The starting design is a nanobody (VHH) directed at an mRNA interferase from the Parcubacteria group.

Target sequence: MKKYDIVIANLNPVRGAVKSGIRPCLVVQNNRSNESLMQTVVVIPLTTVSRGTYFAMPITKSKRNGLKESCSLELAQVRAVDRSQIGKTIGNLDESFRTELRQKLVHLFDINDEF

Starting nanobody: QVQLVESGGGLAQAGGSLRLSCAASGRTSNDIYSAWFRQPPGKEREFVAAGFSSGTGTYYADSVKGRFTISRDNAKNTVYLQMNSLKPEDTAVYYCAAVYESEDSVVDLEEYWGQGTQVTVSS

This is the structural model for those sequences.
């Protein structure tokens, strides 16, 4: 898998409602880490129900991203998952979304705020 | 519509082995995830094992790790649970579940369950 891949993942593999944890997720981990022996992958889930915040990015479906309906990328729900929780790759995030994603991740993590 | 039928249950001795099968019929494409659950007598249904149809991402409950193996034969649309080193506490009705993509969504998933198969392990 590579950065910006959209993958199917199970975020709650032990839950009794089997489908409830399964959803598309965006891989946001750098490719050096993705190609390493590291067992975790940092992902951001996509949902059909937006939280309506600054950190909820609408992603329209496309052939490139593999989504079959518009989704909300929920940046504030970023998490690490085990590689075993990741299934197939369905697509890749369209380049048109990547600048906004980067800017919002900088804000979410307060990377440039020294003062 | 998908129908799941479990088979291969029965009576086993402690330390023995059984292999459960879960055969899917009806629409058999677009399955993405399969799981085994069990319901011990007088207890709630509990997770046993699961995996993606791609063969990646297998996961096991701690109580069965190293003894049970989930696998699949995609050509037969069948998921297996190989149960080794059986213990009396493995006695339960075992259920398979499968998750399929809907035609129009990778988010709106369809979940199906089998009717269950009894496994009894005597000491």

Residues are numbered sequentially along each chain, not by an antibody scheme. Every structure and every effect on binding described here comes from computation rather than experiment.

The nanobody uses all three CDR loops and part of its framework. Its Tyr33, Ala35, Phe37, Val99 and Trp113 gather around target Val18, while Phe52 of CDR2 lies against target Ala9, Asn10 and Gln85 to Gly87. In CDR3, Val106 and Val107 cover target Pro24, Glu101 pairs with target Lys68 and Lys88, and Leu109 rests on target Lys19 and Ile22. This design is the first lead.

## Design 1: V106T

Here the binder carries V106T in CDR3, and is predicted to match the starting design in binding. Val106 touches target Pro24, Lys68 and Ile90. Threonine, similar in shape, stays on Pro24, trades Ile90 for Leu67 and hydrogen-bonds to the Lys68 backbone. Binder Glu111 meanwhile loses its hydrogen bond to the backbone of target Val18. Gains and losses seem to cancel, and the lead is unchanged.

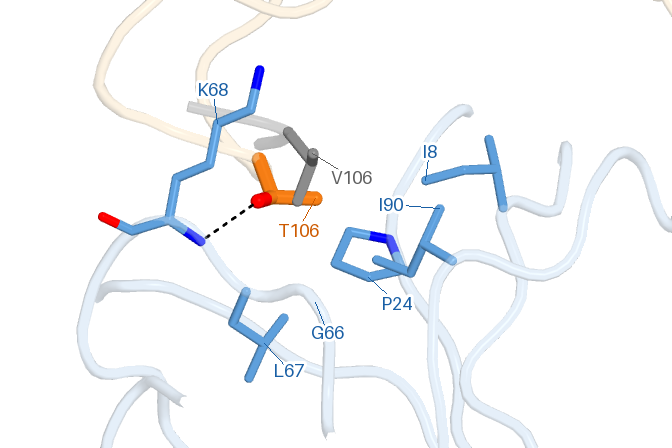
V106T beside target Pro24, Leu67, Lys68 and Ile90, with the old side chain gray, the new one orange and target residues blue. These views use one predicted model apiece and draw its polar contacts as dashes; the text follows the consensus of the predictions, so the two can differ.

## Design 2: F52M

After F52M in CDR2, the binder is expected to bind far more loosely. The complex cannot be modelled reliably, so the methionine's contacts are unknown. A flexible chain is probably a poor replacement for the flat ring that bridges the target segments around Asn10 and Ile86. Phe52 stays.

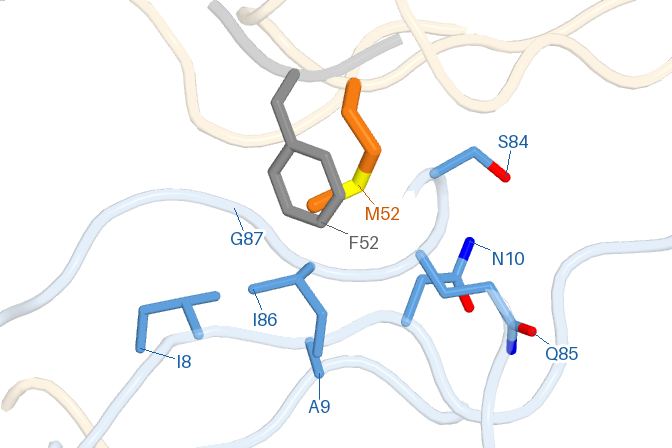
F52M with target Ile8 to Asn10 and Ser84 to Gly87.

## Design 3: Y33H

Were the binder to take on Y33H in CDR1, the predicted result would be a loss of binding. Tyr33 hydrogen-bonds to target Asn10 and lies against Asn10, Val18 and Ile22. Histidine keeps only Ile22, and binder Ala35 and Glu111 each lose an interaction with target Val18. The smaller ring apparently cannot span this patch, and tyrosine is retained.

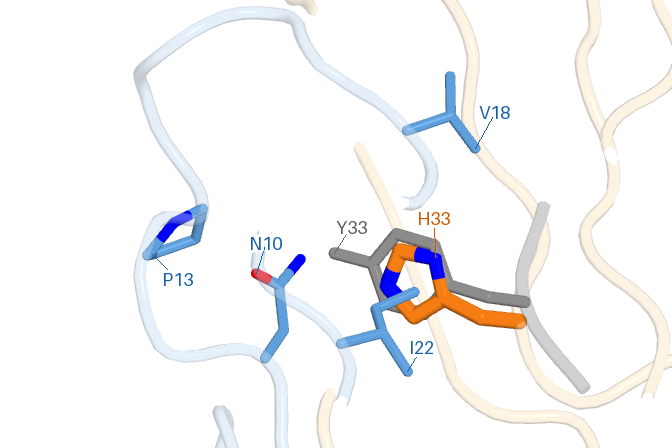
Y33H among target Asn10, Pro13, Val18 and Ile22.

## Design 4: F52T and V99D

The binder is changed by F52T in CDR2 and V99D in CDR3. Predicted binding is severely impaired, and no dependable placement emerges. Threonine removes the ring at position 52, while aspartate puts a charge where valine meets target Val18, Lys19 and Ile22. Either could be responsible, and neither is kept.

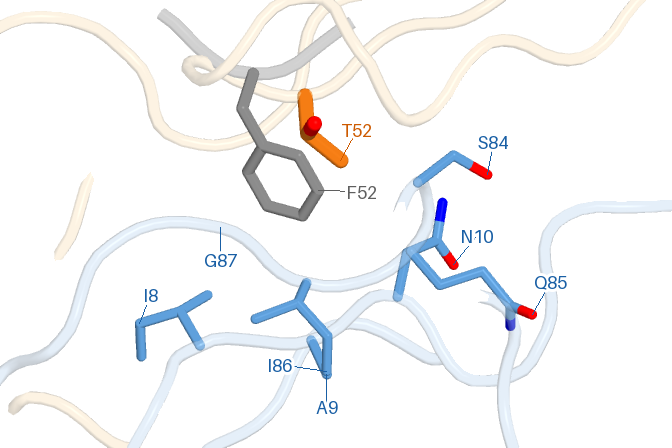
F52T with target Ile8 to Asn10 and Ser84 to Gly87.

## Design 5: V106T and V107F

Carrying both V106T and V107F, the binder is predicted to outperform the current lead. Val107 reaches only target Pro24 and Thr48, whereas phenylalanine also reaches Leu46, Thr47, Glu69 and Cys71. Thr106 hydrogen-bonds to the backbone of target Lys68 and, through its own backbone, to Glu69. Since V106T alone is neutral, the gain points to the ring, which seems to fill space that valine leaves empty. This design becomes the current lead.

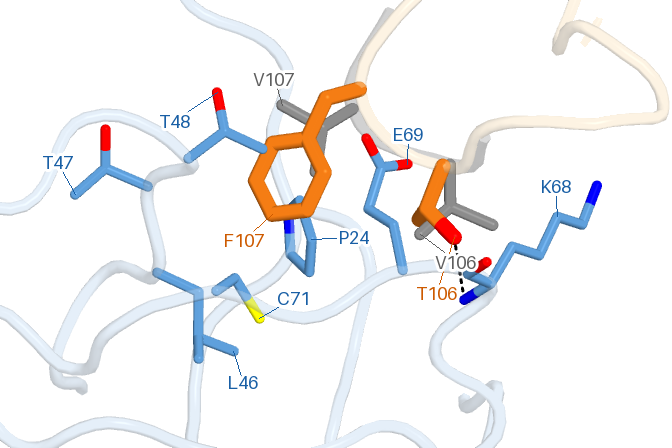
V106T and V107F against target Pro24, Leu46 to Thr48, Lys68, Glu69 and Cys71.

## Design 6: Y33F and F107V

After Y33F and F107V, the binder is expected to bind more loosely. Lacking the hydroxyl, Phe33 keeps target Val18 and Ile22 but loses Asn10, and Val107 retreats to target Pro24 and Thr48. The return to valine could explain the loss by itself, so the hydroxyl's value remains uncertain. Both substitutions are dropped.

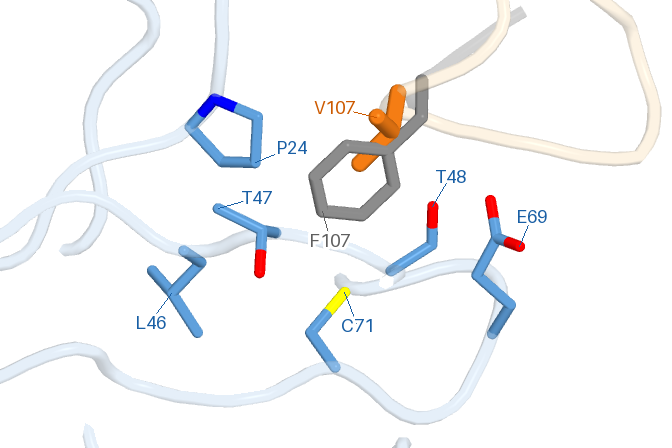
F107V with target Pro24, Leu46 to Thr48, Glu69 and Cys71.

## Design 7: S105E

Were S105E introduced into CDR3, modelled binding would weaken. Ser105 hydrogen-bonds to target Glu69, whereas glutamate merely grazes Lys68. Neighboring binder residues suffer too: Ser102 loses its backbone bond to target Lys68, and Thr106 loses Pro24 and its backbone bond to Glu69. An acid so near Glu69 plausibly unsettles the loop, and serine remains.

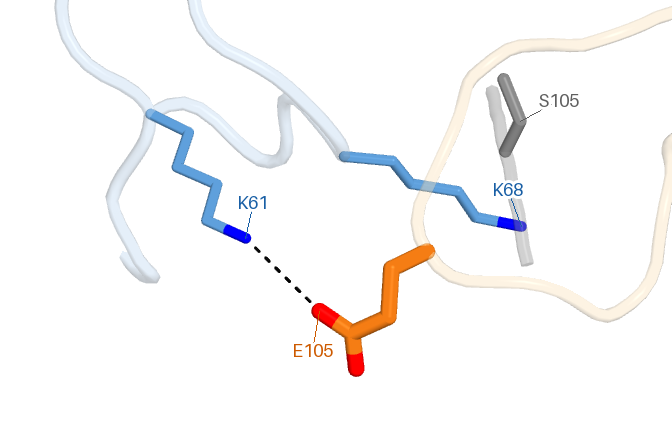
S105E near target Lys61 and Lys68, with the old binder laid onto the new pose.

## Design 8: S102D and F107I

CDR3 is changed by S102D and F107I, and what follows is a fall in predicted binding. Asp102 preserves the backbone hydrogen bond to target Lys68. Ile107 gains a backbone bond to target Glu69 but no longer packs against it or Leu46, and binder Asp108 now sits near the like charge of Glu69. Reduced packing is a likely cause, though the substitutions are not separated. The current lead stands.

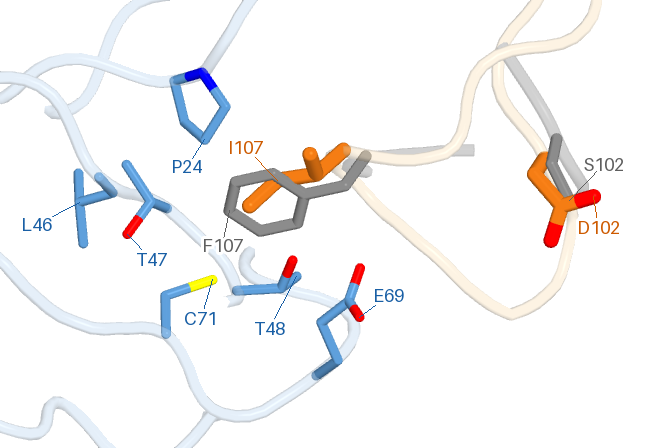
F107I and S102D, with target Pro24, Leu46 to Thr48, Glu69 and Cys71.

## Design 9: F107L

This design carries F107L alone, and is predicted to underperform the current lead. Leucine touches target Arg23, Pro24, Thr47, Thr48 and Cys71 and makes a backbone hydrogen bond to Glu69. Like valine and isoleucine, however, it misses Leu46. Hydrophobicity without the ring's reach appears insufficient, so Phe107 stays.

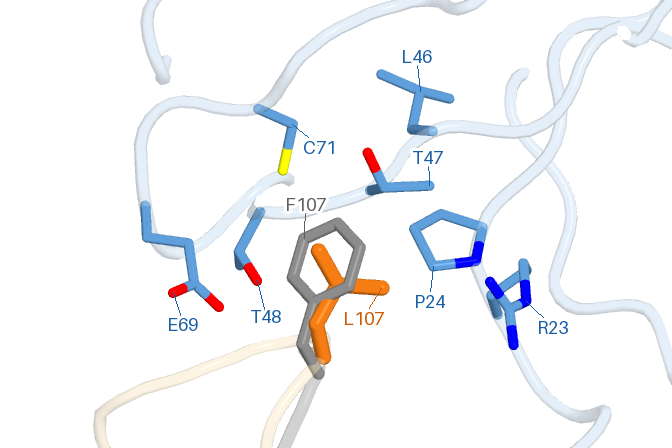
F107L beside target Arg23, Pro24, Leu46 to Thr48, Glu69 and Cys71.

## Design 10: G57L and L109I

After G57L in CDR2 and L109I in CDR3, much looser binding is expected, and the binder's position becomes uncertain. Gly57 lies at the fringe, by target Ser84, while Leu109 contacts target Lys19 and Ile22 and bonds to Lys19 through its backbone. Added bulk at the glycine or branching close to the backbone at position 109 could distort either loop. The pair is discarded.

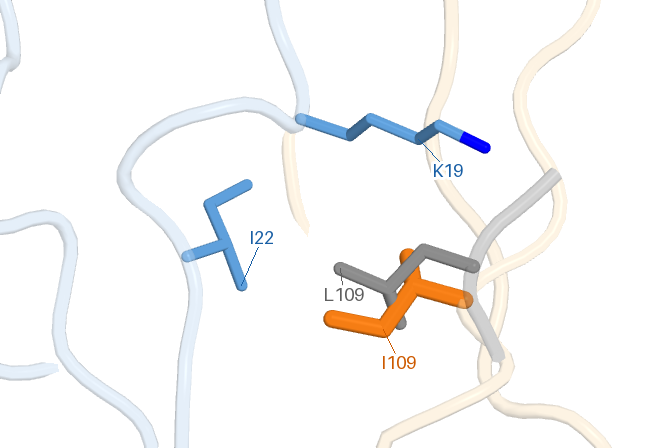
L109I beside target Lys19 and Ile22.

## Design 11: Y59H and L109D

Were the binder to take on Y59H in CDR2 and L109D, the result would be a large predicted loss, with no trustworthy model of the complex. Histidine shrinks the ring that rests on target Pro13, and aspartate brings charge to the nonpolar contact with target Ile22. Leu109 again looks important, but it is never changed alone. Neither substitution is adopted.

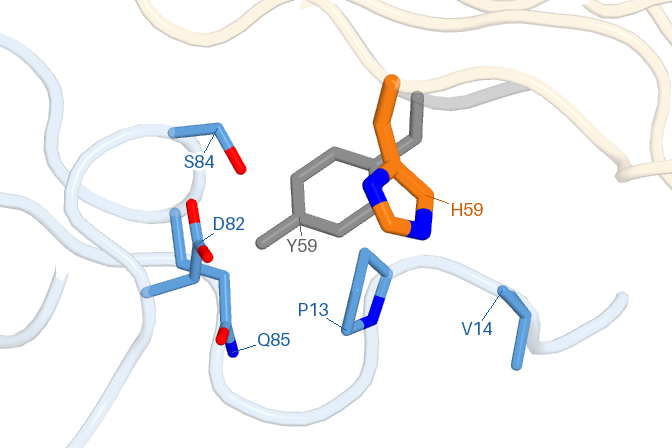
Y59H with target Pro13, Val14, Asp82, Ser84 and Gln85.

## Design 12: D104S

The binder is changed by D104S in CDR3, with no net effect on computed binding. Aspartate and serine both only brush target Lys68 and Glu69, which suggests that little depends on this side chain. Binder Ser54 gains contact with target Lys88, but the current lead is unchanged.

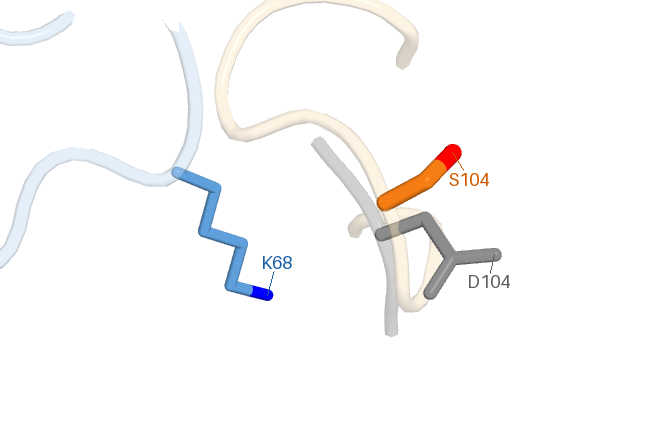
D104S near target Lys68.

## Design 13: T58D

With T58D in CDR2, the binder is predicted to bind better than the current lead. Either residue makes only glancing contact with target Ser84, and binder Glu101 loses its salt bridge to target Lys68. The contacts do not explain the gain. Asp58 is carried forward into the new lead.

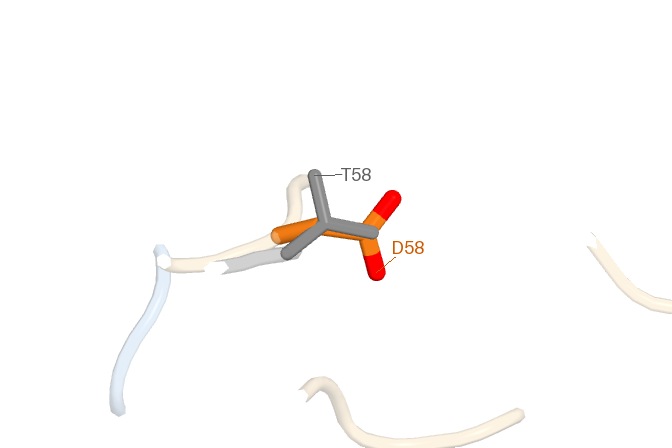
T58D, with no target residue close enough to be drawn.

## Design 14: E110D

After E110D in CDR3, the binder is expected to bind as before. Neither acid makes lasting contact with the target, and the charge is conserved. Binder Phe47 slips off target Pro13 at no evident cost. The current lead keeps Glu110.

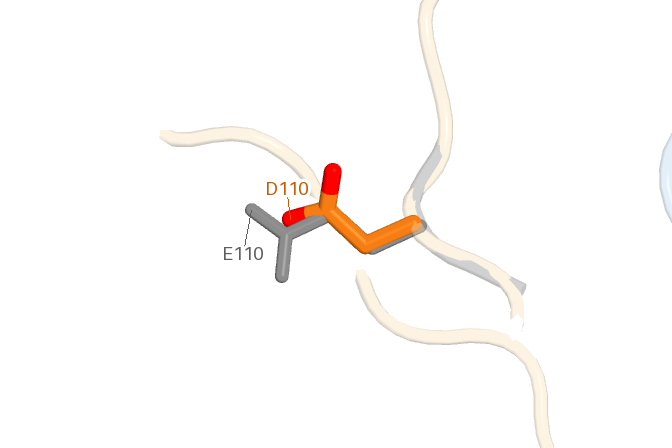
E110D, with no target residue near enough to appear.

## Design 15: A35P and D104E

Were the binder to take on A35P in CDR1 and D104E, predicted binding would improve. Proline rests on target Val18 as alanine does, and Glu104 still only skims target Lys68. Elsewhere, binder Val99 loses packing with target Val18 and Lys19, and binder Leu109 with Lys19, so the contacts offer no clear explanation. Proline may restrain the backbone usefully, but neither substitution is tested alone. Both enter the current lead.

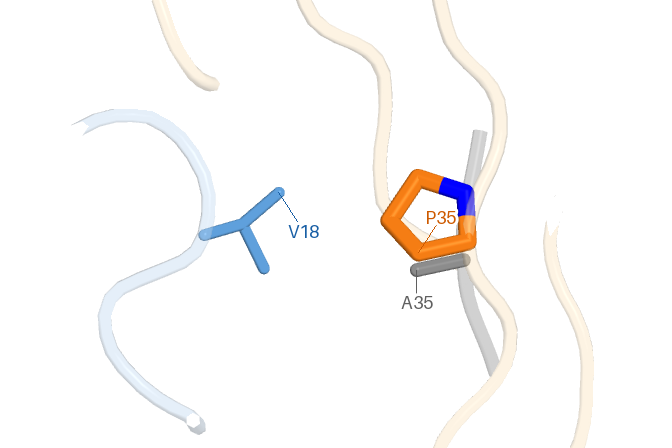
A35P beside target Val18.

## Design 16: F107L

Here the updated binder carries F107L, and is predicted to fall far short of the current lead. Leucine keeps target Arg23, Pro24, Thr47 and Thr48 but gives up Leu46, Glu69 and Cys71. In design 9 it still holds Cys71 and bonds to Glu69, which may be why the penalty is larger now. Phenylalanine is retained.

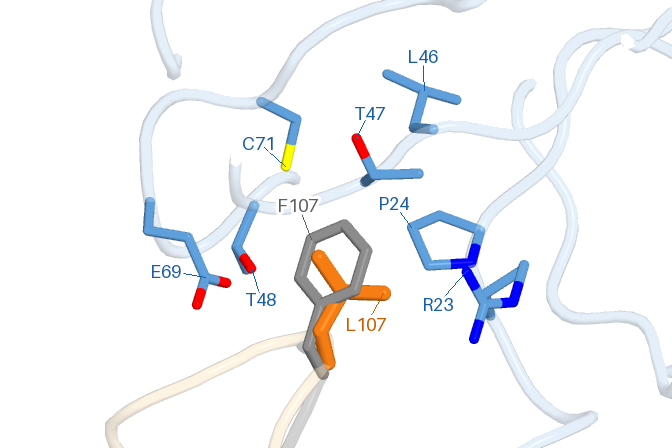
F107L among target Arg23, Pro24, Leu46 to Thr48, Glu69 and Cys71.

## Design 17: E104T

After E104T, modelled binding is about the same. Threonine makes only marginal contact with target Lys68 and Glu69. As in design 12, the negative charge at this position seems dispensable. The current lead keeps Glu104.

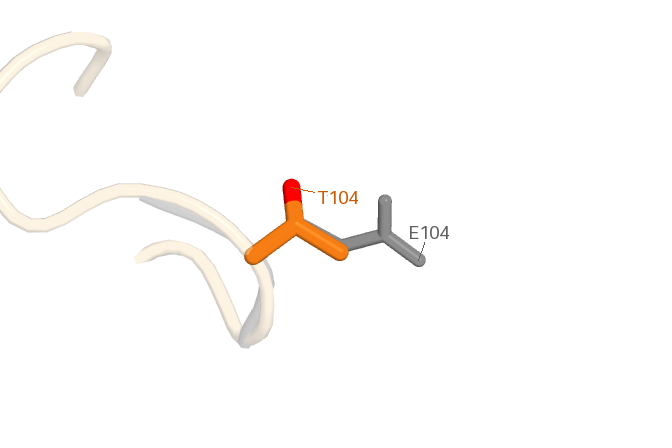
E104T, with no target residue within drawing distance.

## Design 18: E101S

The binder is changed by E101S in CDR3, and predicted binding is impaired. Glu101 forms a salt bridge with target Lys88, whereas the short, neutral serine finds no stable partner. Binder Ser54 also loses its hydrogen bond to the Lys88 backbone, and binder Phe107 its contact with target Arg23. New contacts elsewhere, including a bond from binder Thr56 to the backbone of target Ile86, apparently do not compensate. Glu101 stays.

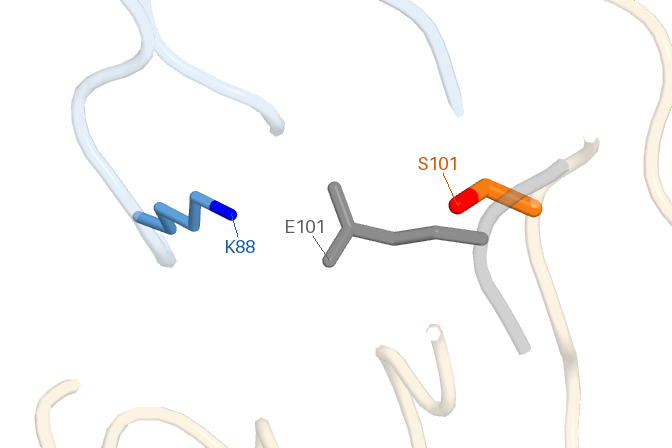
E101S beside target Lys88.

## What the target asks of a binder

The best design overall is design 15, which carries A35P, T58D, D104E, V106T and V107F. It is predicted to bind far better than the starting nanobody, with moderate confidence in the modelled interface.

Final sequence: QVQLVESGGGLAQAGGSLRLSCAASGRTSNDIYSPWFRQPPGKEREFVAAGFSSGTGDYYADSVKGRFTISRDNAKNTVYLQMNSLKPEDTAVYYCAAVYESEESTFDLEEYWGQGTQVTVSS

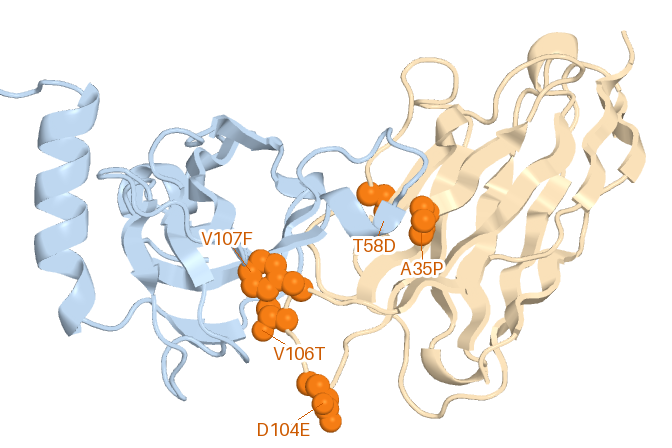
The final complex, with the target pale blue, the binder pale orange and side chains that differ from the start as orange spheres.

The predictions favor large aromatic side chains at the main packing sites: Phe107 reaching from target Pro24 to Leu46 and Cys71, Phe52 between target Asn10 and Ile86, and Tyr33 across target Asn10, Val18 and Ile22. Around these, they favor an acid at binder position 101 for target Lys88 and a small hydrogen-bond donor at 105 for target Glu69. Less certainly, they favor nonpolar Val99 and Leu109 against target Ile22.

Binder positions 104 and 110 tolerate the replacements tried, while Asp58 and the Pro35 and Glu104 pair help for reasons the contacts do not reveal. The predictions argue against aliphatic replacements for the phenylalanines at 52 and 107, histidine at 33, glutamate at 105 and, on the evidence of paired substitutions only, aspartate at 99 or 109.